The target was a MADF domain-containing protein.

Target sequence: MEAFLETVRGYPCLYDKSNIDFKDKDLRAIRWHMIGQQFGMTGEQAAGKFKNFRDRWLKVALEKKKAYKSGAPGKEGKAKSEWTYYYILDSFLRKTPYYAEK

Starting binder sequence: SLEDLQKKVKNLRDSFGTQFTKSEANRARIAKAEAGSKDEEAKKLYREAYRLSKELIKASYNFLMSAEKAVAELAAQ

In silico complex, binder last:
Amino acid sequence: MEAFLETVRGYPCLYDKSNIDFKDKDLRAIRWHMIGQQFGMTGEQAAGKFKNFRDRWLKVALEKKKAYKSGAPGKEGKAKSEWTYYYILDSFLRKTPYYAEK
Amino acid sequence: SLEDLQKKVKNLRDSFGTQFTKSEANRARIAKAEAGSKDEEAKKLYREAYRLSKELIKASYNFLMSAEKAVAELAAQ
């Protein structure tokens, strides 16, 4: 699973709204198909799997932001320690425009 | 023969993977050149080259998918 996420990281058109190919549905579908072949799944399955990881990352990231403002350590700290993939995704999704509210 | 067609499609698929990676790299170079150009006619040519690169790789993909489908249908007979 880490290899899958690292492979997606290499193709910003799949997650970075500022990427020149991001809005090209056909090029993104081709890239998902090629990644899917590498990992023994369809392009649709690969895209869906990544969406689930991205959605969970965003939920965890927003919960951490809320806990930071309150100053209280909470369940967000436990969730962070229990979810291995948070830091992999945070390494490249936190920099994207949809996380930054500005 | 069917085996010959299956081999040709496999080779086409492998070649397409290389073409797709090169197409992305070339478009990145074209976009950088367009952004750095001060000549408006040159910028128009870079934008057209970028658009054509996208159209070419999409057409190549569609051809590959059609070839794979046709061979798969023959194999199912």

Every structure and binding outcome here was computed rather than measured.

## Step 1: R13Q

Let's begin with the starting binder as our baseline, the design to beat. Its R13, on helix 1, only grazed the target's Q37. With R13Q, the binder ranked far below the baseline in predicted binding, and the variant could not be placed reliably on the target. So faint a contact did not explain so large a loss. We kept the arginine.

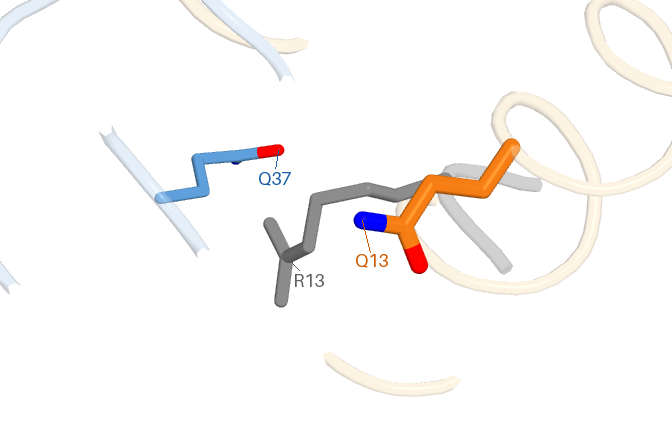
R13Q laid onto the baseline pose near target Q37, with the old side chain in gray, the new one in orange and target residues in blue. Throughout, dashed lines are the polar contacts of just the one model drawn; the description keeps to bonds found in a majority of the models.

## Step 2: F20E

Further along helix 1, F20 lay against the target's I30, R31 and M34. Following F20E, the target was predicted to be bound about as well as before. The glutamate formed a salt bridge with R31, while the binder's R13 settled against target Q37. Charge pairing may have made up for the lost hydrophobic packing. The baseline stayed as it was.

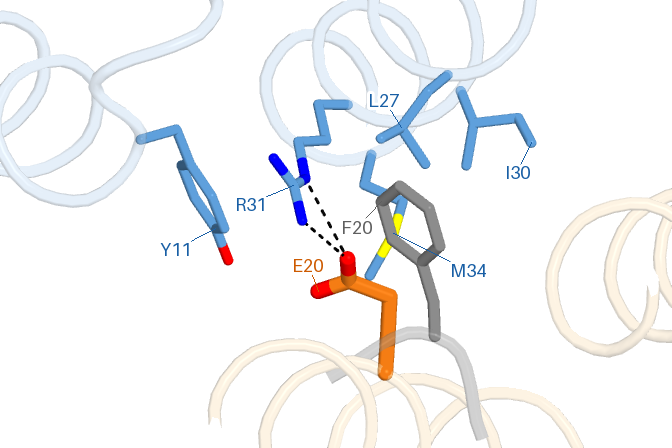
F20E with target Y11, L27, I30, R31 and M34.

## Step 3: Y61I

Over on helix 2, the binder's Y61 rested on target I30 and H33. The predicted effect of Y61I on affinity was detrimental, and we left it behind. No dependable pose emerged, so we could only infer that a short, branched side chain covered this surface less well than a flat ring.

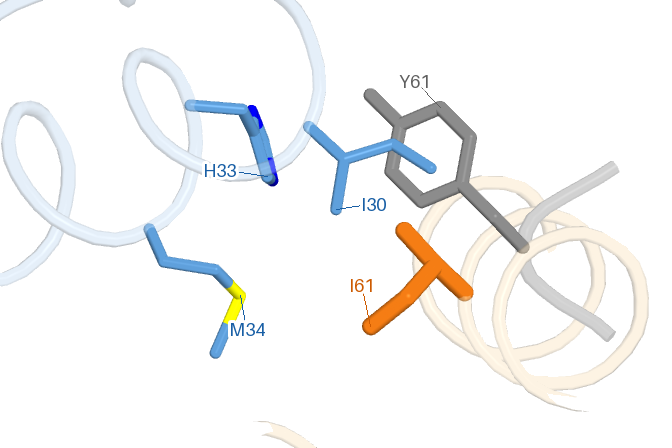
Y61I with target I30, H33 and M34.

## Step 4: E24Y

The binder's E24, on helix 1, formed a salt bridge with target R31. With E24Y, modelled binding stayed about where it was. The tyrosine leaned on target N19 and hydrogen-bonded to it, and the binder's Y50 gained a hydrogen bond to the backbone of target I20. This looked like an even trade, and it was not carried forward.

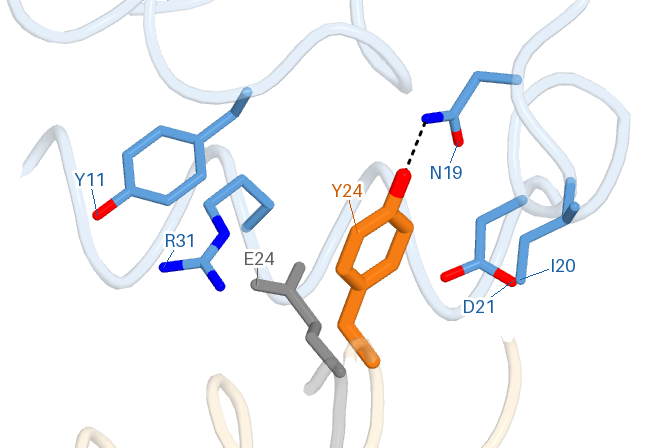
E24Y with target Y11, N19, I20, D21 and R31.

## Step 5: Y61F

Here the binder's Y61, lying on target I30 and H33, lost just its hydroxyl. Under Y61F, predicted affinity moved upward, giving us a new baseline. Phenylalanine kept both contacts. Elsewhere, binder A31 met target I20, binder I57 met target L27, and binder Y50 hydrogen-bonded to the I20 backbone. Taken with Y61I, this suggested that the ring was the useful part, and that shedding the hydroxyl let the helices seat more snugly.

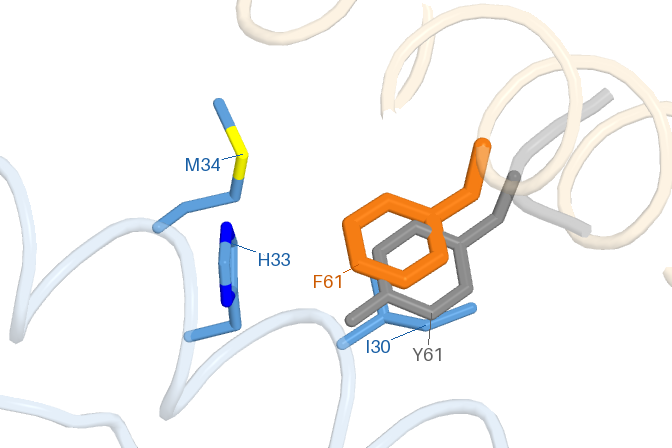
Y61F with target I30, H33 and M34.

## Step 6: Y50I

Y50, on the binder's helix 2, pressed against I20 in a target loop and hydrogen-bonded to both its backbone and the neighbouring D21. Y50I made for a better predicted binder and joined the baseline. Notice that isoleucine retained only the packing against I20, and binder K54 also stopped packing against target D24. The contacts alone did not explain the gain. Perhaps a compact hydrophobic residue fitted more easily, and the hydrogen bonds, competing with water, had been worth little.

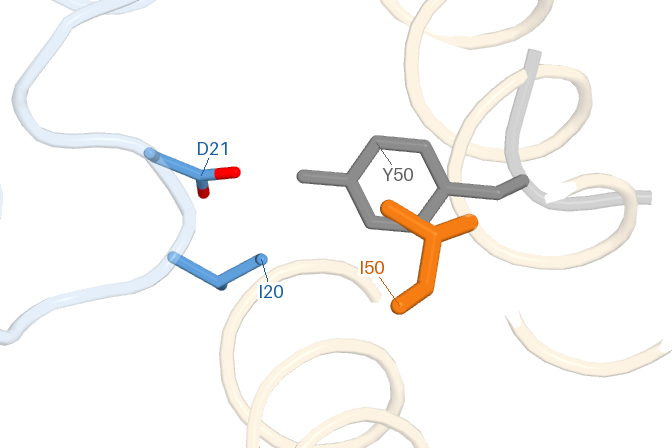
Y50I with target I20 and D21.

## Step 7: S37E

S37 sat in the binder's loop, with no lasting contact to the target. With S37E, the design fell far below the baseline in predicted binding, so serine stayed. The variant had no well-defined bound position, and the contacts offered no explanation. One possibility is that serine helped shape the turn between the helices, as small polar residues often do.

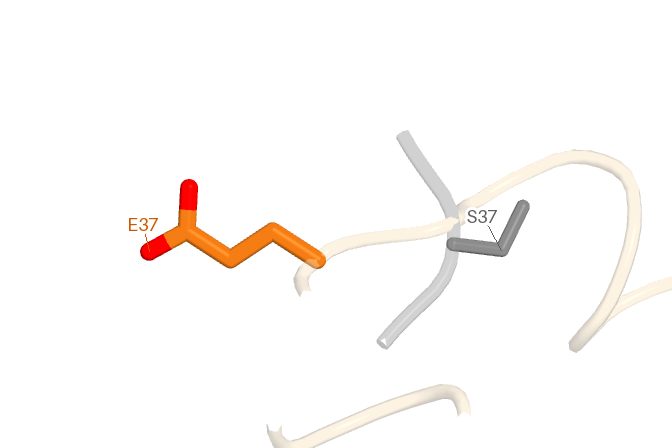
S37E laid onto the baseline pose, with no target residue near enough to draw.

## Step 8: K58F

On helix 2, the binder's K58 formed salt bridges with target D24 and D26 and lay against D26 and L27. Following K58F, the target was expected to be bound far more weakly, and we kept the lysine. No convincing complex was found. A phenyl ring can supply packing but no charge, so the likely cost was leaving those aspartates without their partner.

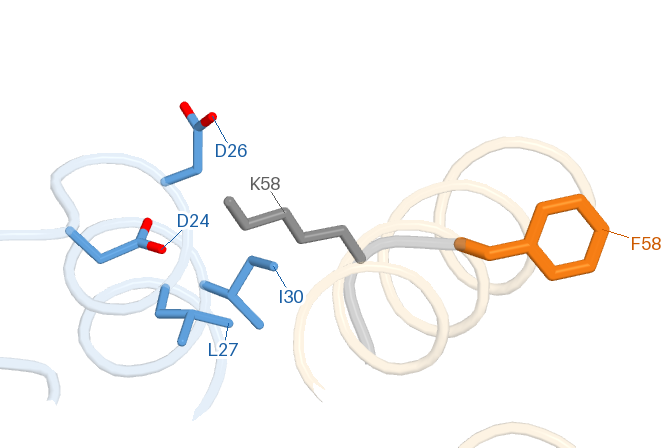
K58F laid onto the baseline pose, with target D24, D26, L27 and I30.

## Step 9: R27N

The binder's R27 reached from helix 1 to form a salt bridge with target D21. The computed effect of R27N on affinity was severely detrimental. Asparagine merely brushed target I20, and the losses spread: binder I50 came away from I20, and binder K54 lost its salt bridge to target D24. The long, charged arginine, which we retained, apparently held this loop region against the binder.

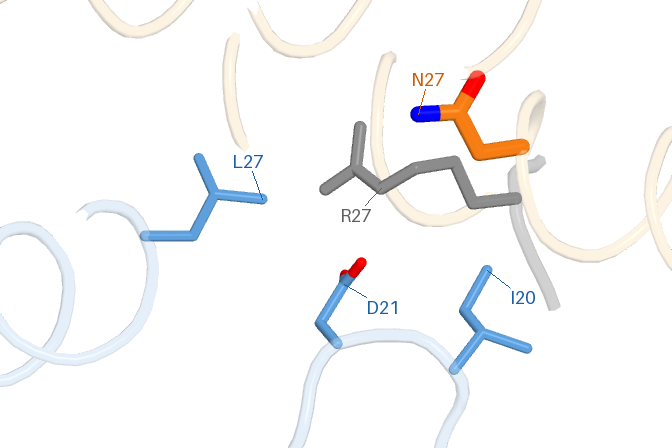
R27N with target I20, D21 and L27.

## Step 10: R13I

We returned to the binder's R13, by then in light contact with target M34 and Q37. With R13I, predicted binding went down sharply, and the pose became uncertain. Neither a polar nor a hydrophobic replacement had stood in for arginine. Its charge or reach may have mattered, though these sparse contacts could not tell us how. The baseline was unchanged.

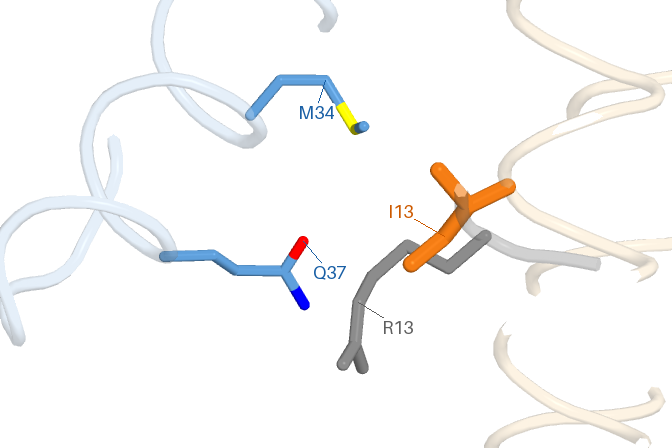
R13I laid onto the baseline pose, with target M34 and Q37.

## Step 11: F20L

In this baseline, the binder's F20 sat against L27, I30 and R31 on a target helix. Under F20L, modelled affinity rose, and we carried the substitution forward. Leucine held on to I30 and R31, and the binder's E24 was no longer close to the like-charged target D21. The smaller side chain plausibly preserved the useful packing while allowing a fit with less repulsion.

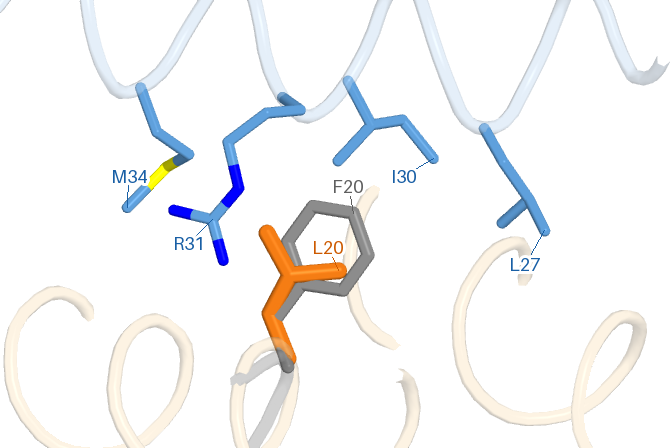
F20L with target L27, I30, R31 and M34.

## Step 12: K54Y

The binder's K54, on helix 2, paired its charge with target D24 and rested against L27. K54Y gave a worse predicted binder and was set aside. Tyrosine did make contacts, hydrogen-bonding to target D21 and the I20 backbone and lying against D21, D24 and L27. But the salt bridge was gone, binder A31 left I20, binder I57 and K58 left L27, and binder E24 approached D21 again. The bulky ring seemed to gain its contacts at its neighbours' expense.

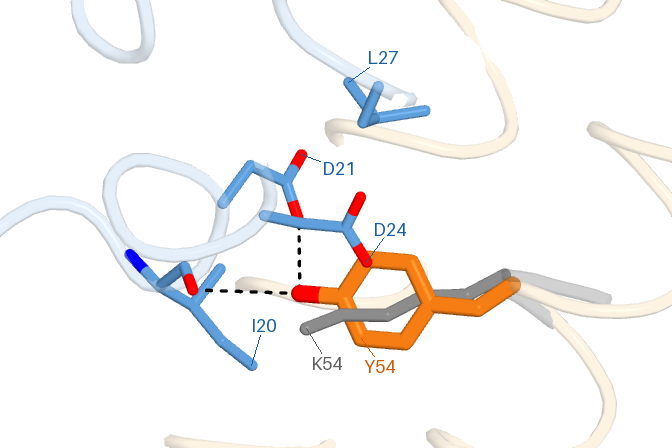
K54Y with target I20, D21, D24 and L27.

## Step 13: A28V

A28, on the binder's helix 1, just reached target I20. With A28V, the design ranked alongside the baseline in predicted binding. Valine skimmed target N19 and I20, and binder R27 added packing against target D21. The position was probably too peripheral for a little extra bulk to count, and alanine remained.

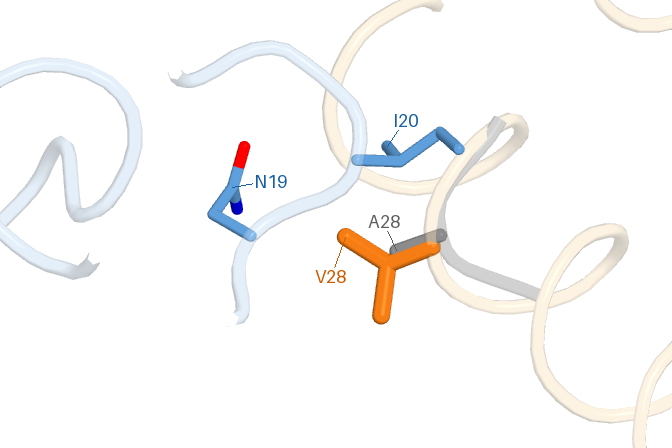
A28V with target N19 and I20.

## Step 14: I50V

Next, the binder's I50, nestled against target I20, was shortened by one carbon. Following I50V, the target was predicted to be held about as well as by the baseline. Valine scarcely reached I20, which suggested that being compact mattered more here than packing tightly. We stayed with isoleucine.

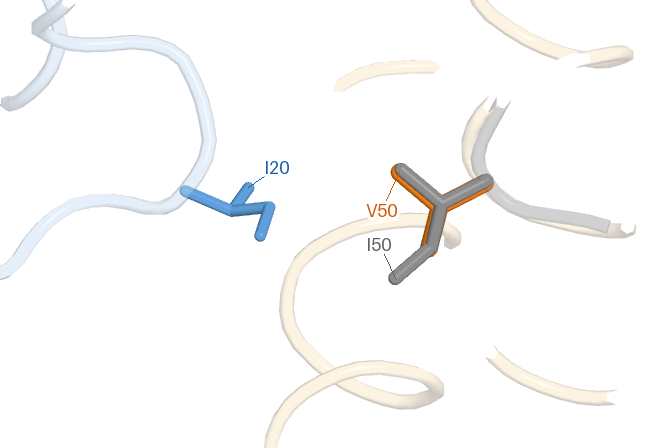
I50V with target I20.

## Step 15: L20Q

The binder's L20 lay against target I30 and R31. The expected effect of L20Q on affinity was strongly detrimental, so leucine stayed. There was no trustworthy pose to inspect, but recall that glutamate had been tolerated here in the starting binder. Neutral, polar glutamine presumably offered neither the hydrophobic surface of leucine or phenylalanine nor the charge that let glutamate pair with R31.

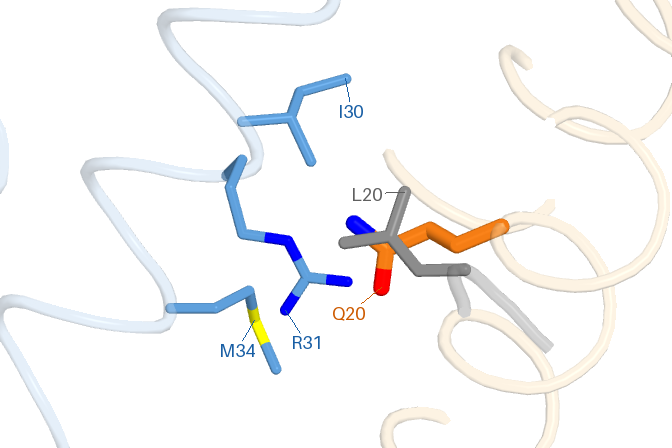
L20Q laid onto the baseline pose, with target I30, R31 and M34.

## Step 16: K54I

We came back to the binder's K54, with its salt bridge to target D24 and its contact with L27. With K54I, computed binding dropped steeply. Isoleucine found no stable contact, and the binder shifted. Its F16 left target I30 and M34, its L20 traded target R31 for L27, and its E24 and E55 drew near target D21 and D24, respectively, acid against acid. Both replacements pointed to lysine's charge as a likely anchor, and we kept it.

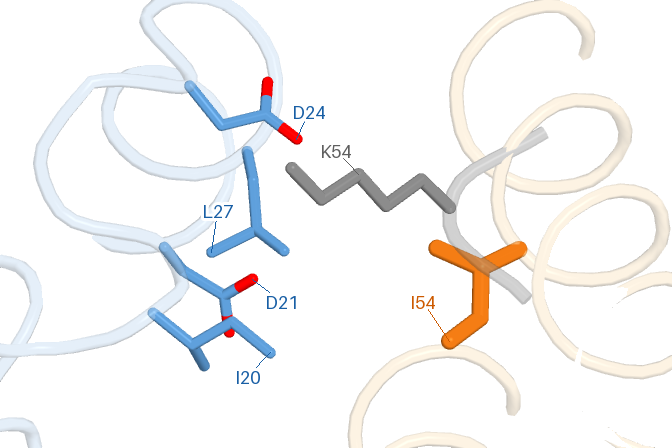
K54I with target I20, D21, D24 and L27.

## Step 17: E68D

Further along helix 2, the binder's E68 made only glancing contact with target Q37. Under E68D, predicted affinity hardly moved. The shorter aspartate had no persistent target contact, while binder R27 picked up packing against target D21. The glutamate had probably contributed little, and the baseline stood.

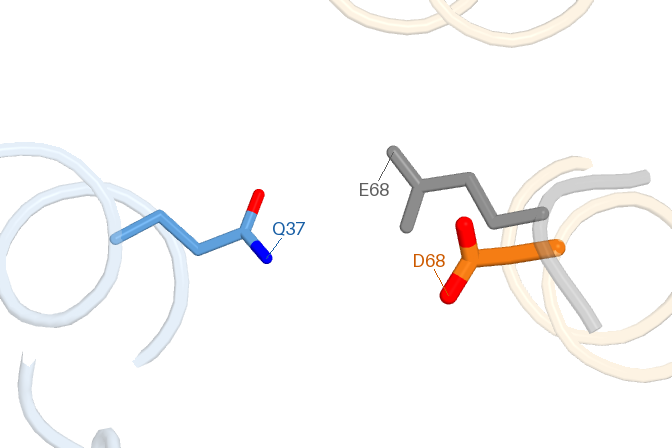
E68D with target Q37.

## Step 18: T21D

On helix 1, the binder's T21 hydrogen-bonded to target R31. T21D brought essentially no change in predicted binding and was not adopted. Aspartate replaced the hydrogen bond with a salt bridge. With the binder's E24 already available to R31, another negative charge may have had little to add.

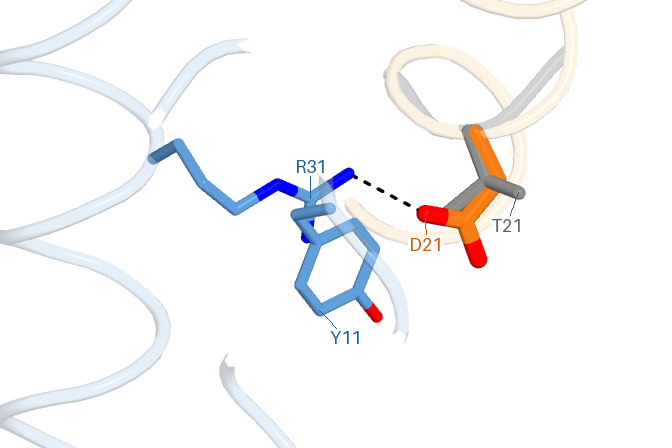
T21D with target Y11 and R31.

## What the predictions favored

The best design overall was F20L+Y50I+Y61F. It ranked far above the starting binder in predicted binding, and its interface was modelled with confidence.

Final binder sequence: SLEDLQKKVKNLRDSFGTQLTKSEANRARIAKAEAGSKDEEAKKLYREAIRLSKELIKASFNFLMSAEKAVAELAAQ

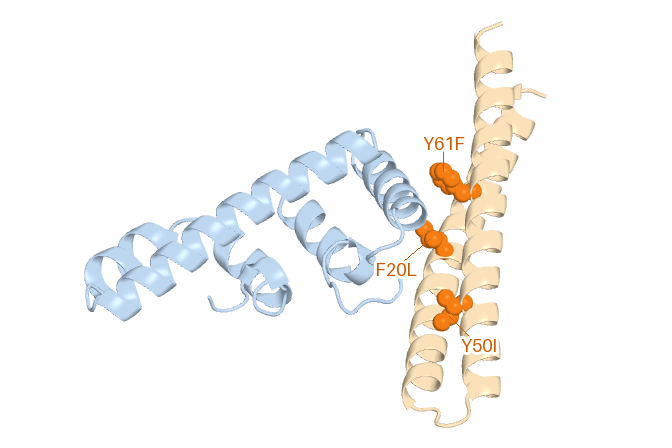
The whole final complex, with the target in pale blue, the binder in pale orange and the side chains of F20L+Y50I+Y61F as orange spheres.

So what did this target want? The predictions favored hydrophobic cover for the helical face running from its L27 to M34, supplied by the binder's F16, L20, I57, F61 and M65. Of the residues tried, leucine did best at position 20, and an aromatic ring without a hydroxyl at 61. Beside the target's I20, which binder A31 also touched, they favored a compact isoleucine or valine at 50.

Around that packing, they favored long, positive binder side chains facing the target's aspartates: R27 for D21, K54 for D24, and K58 for D24 and D26. They also favored arginine at 13, which in the final model hydrogen-bonded to target H33 and Q37. Binder positions 21, 24, 28 and 68 were more forgiving, each tolerating the one substitution tried.

The things to avoid, on these predictions, were removing any of those positive charges, even in exchange for more contacts, losing the ring at 61, placing a neutral polar residue such as glutamine at 20, and putting glutamate in place of the binder's loop serine at 37.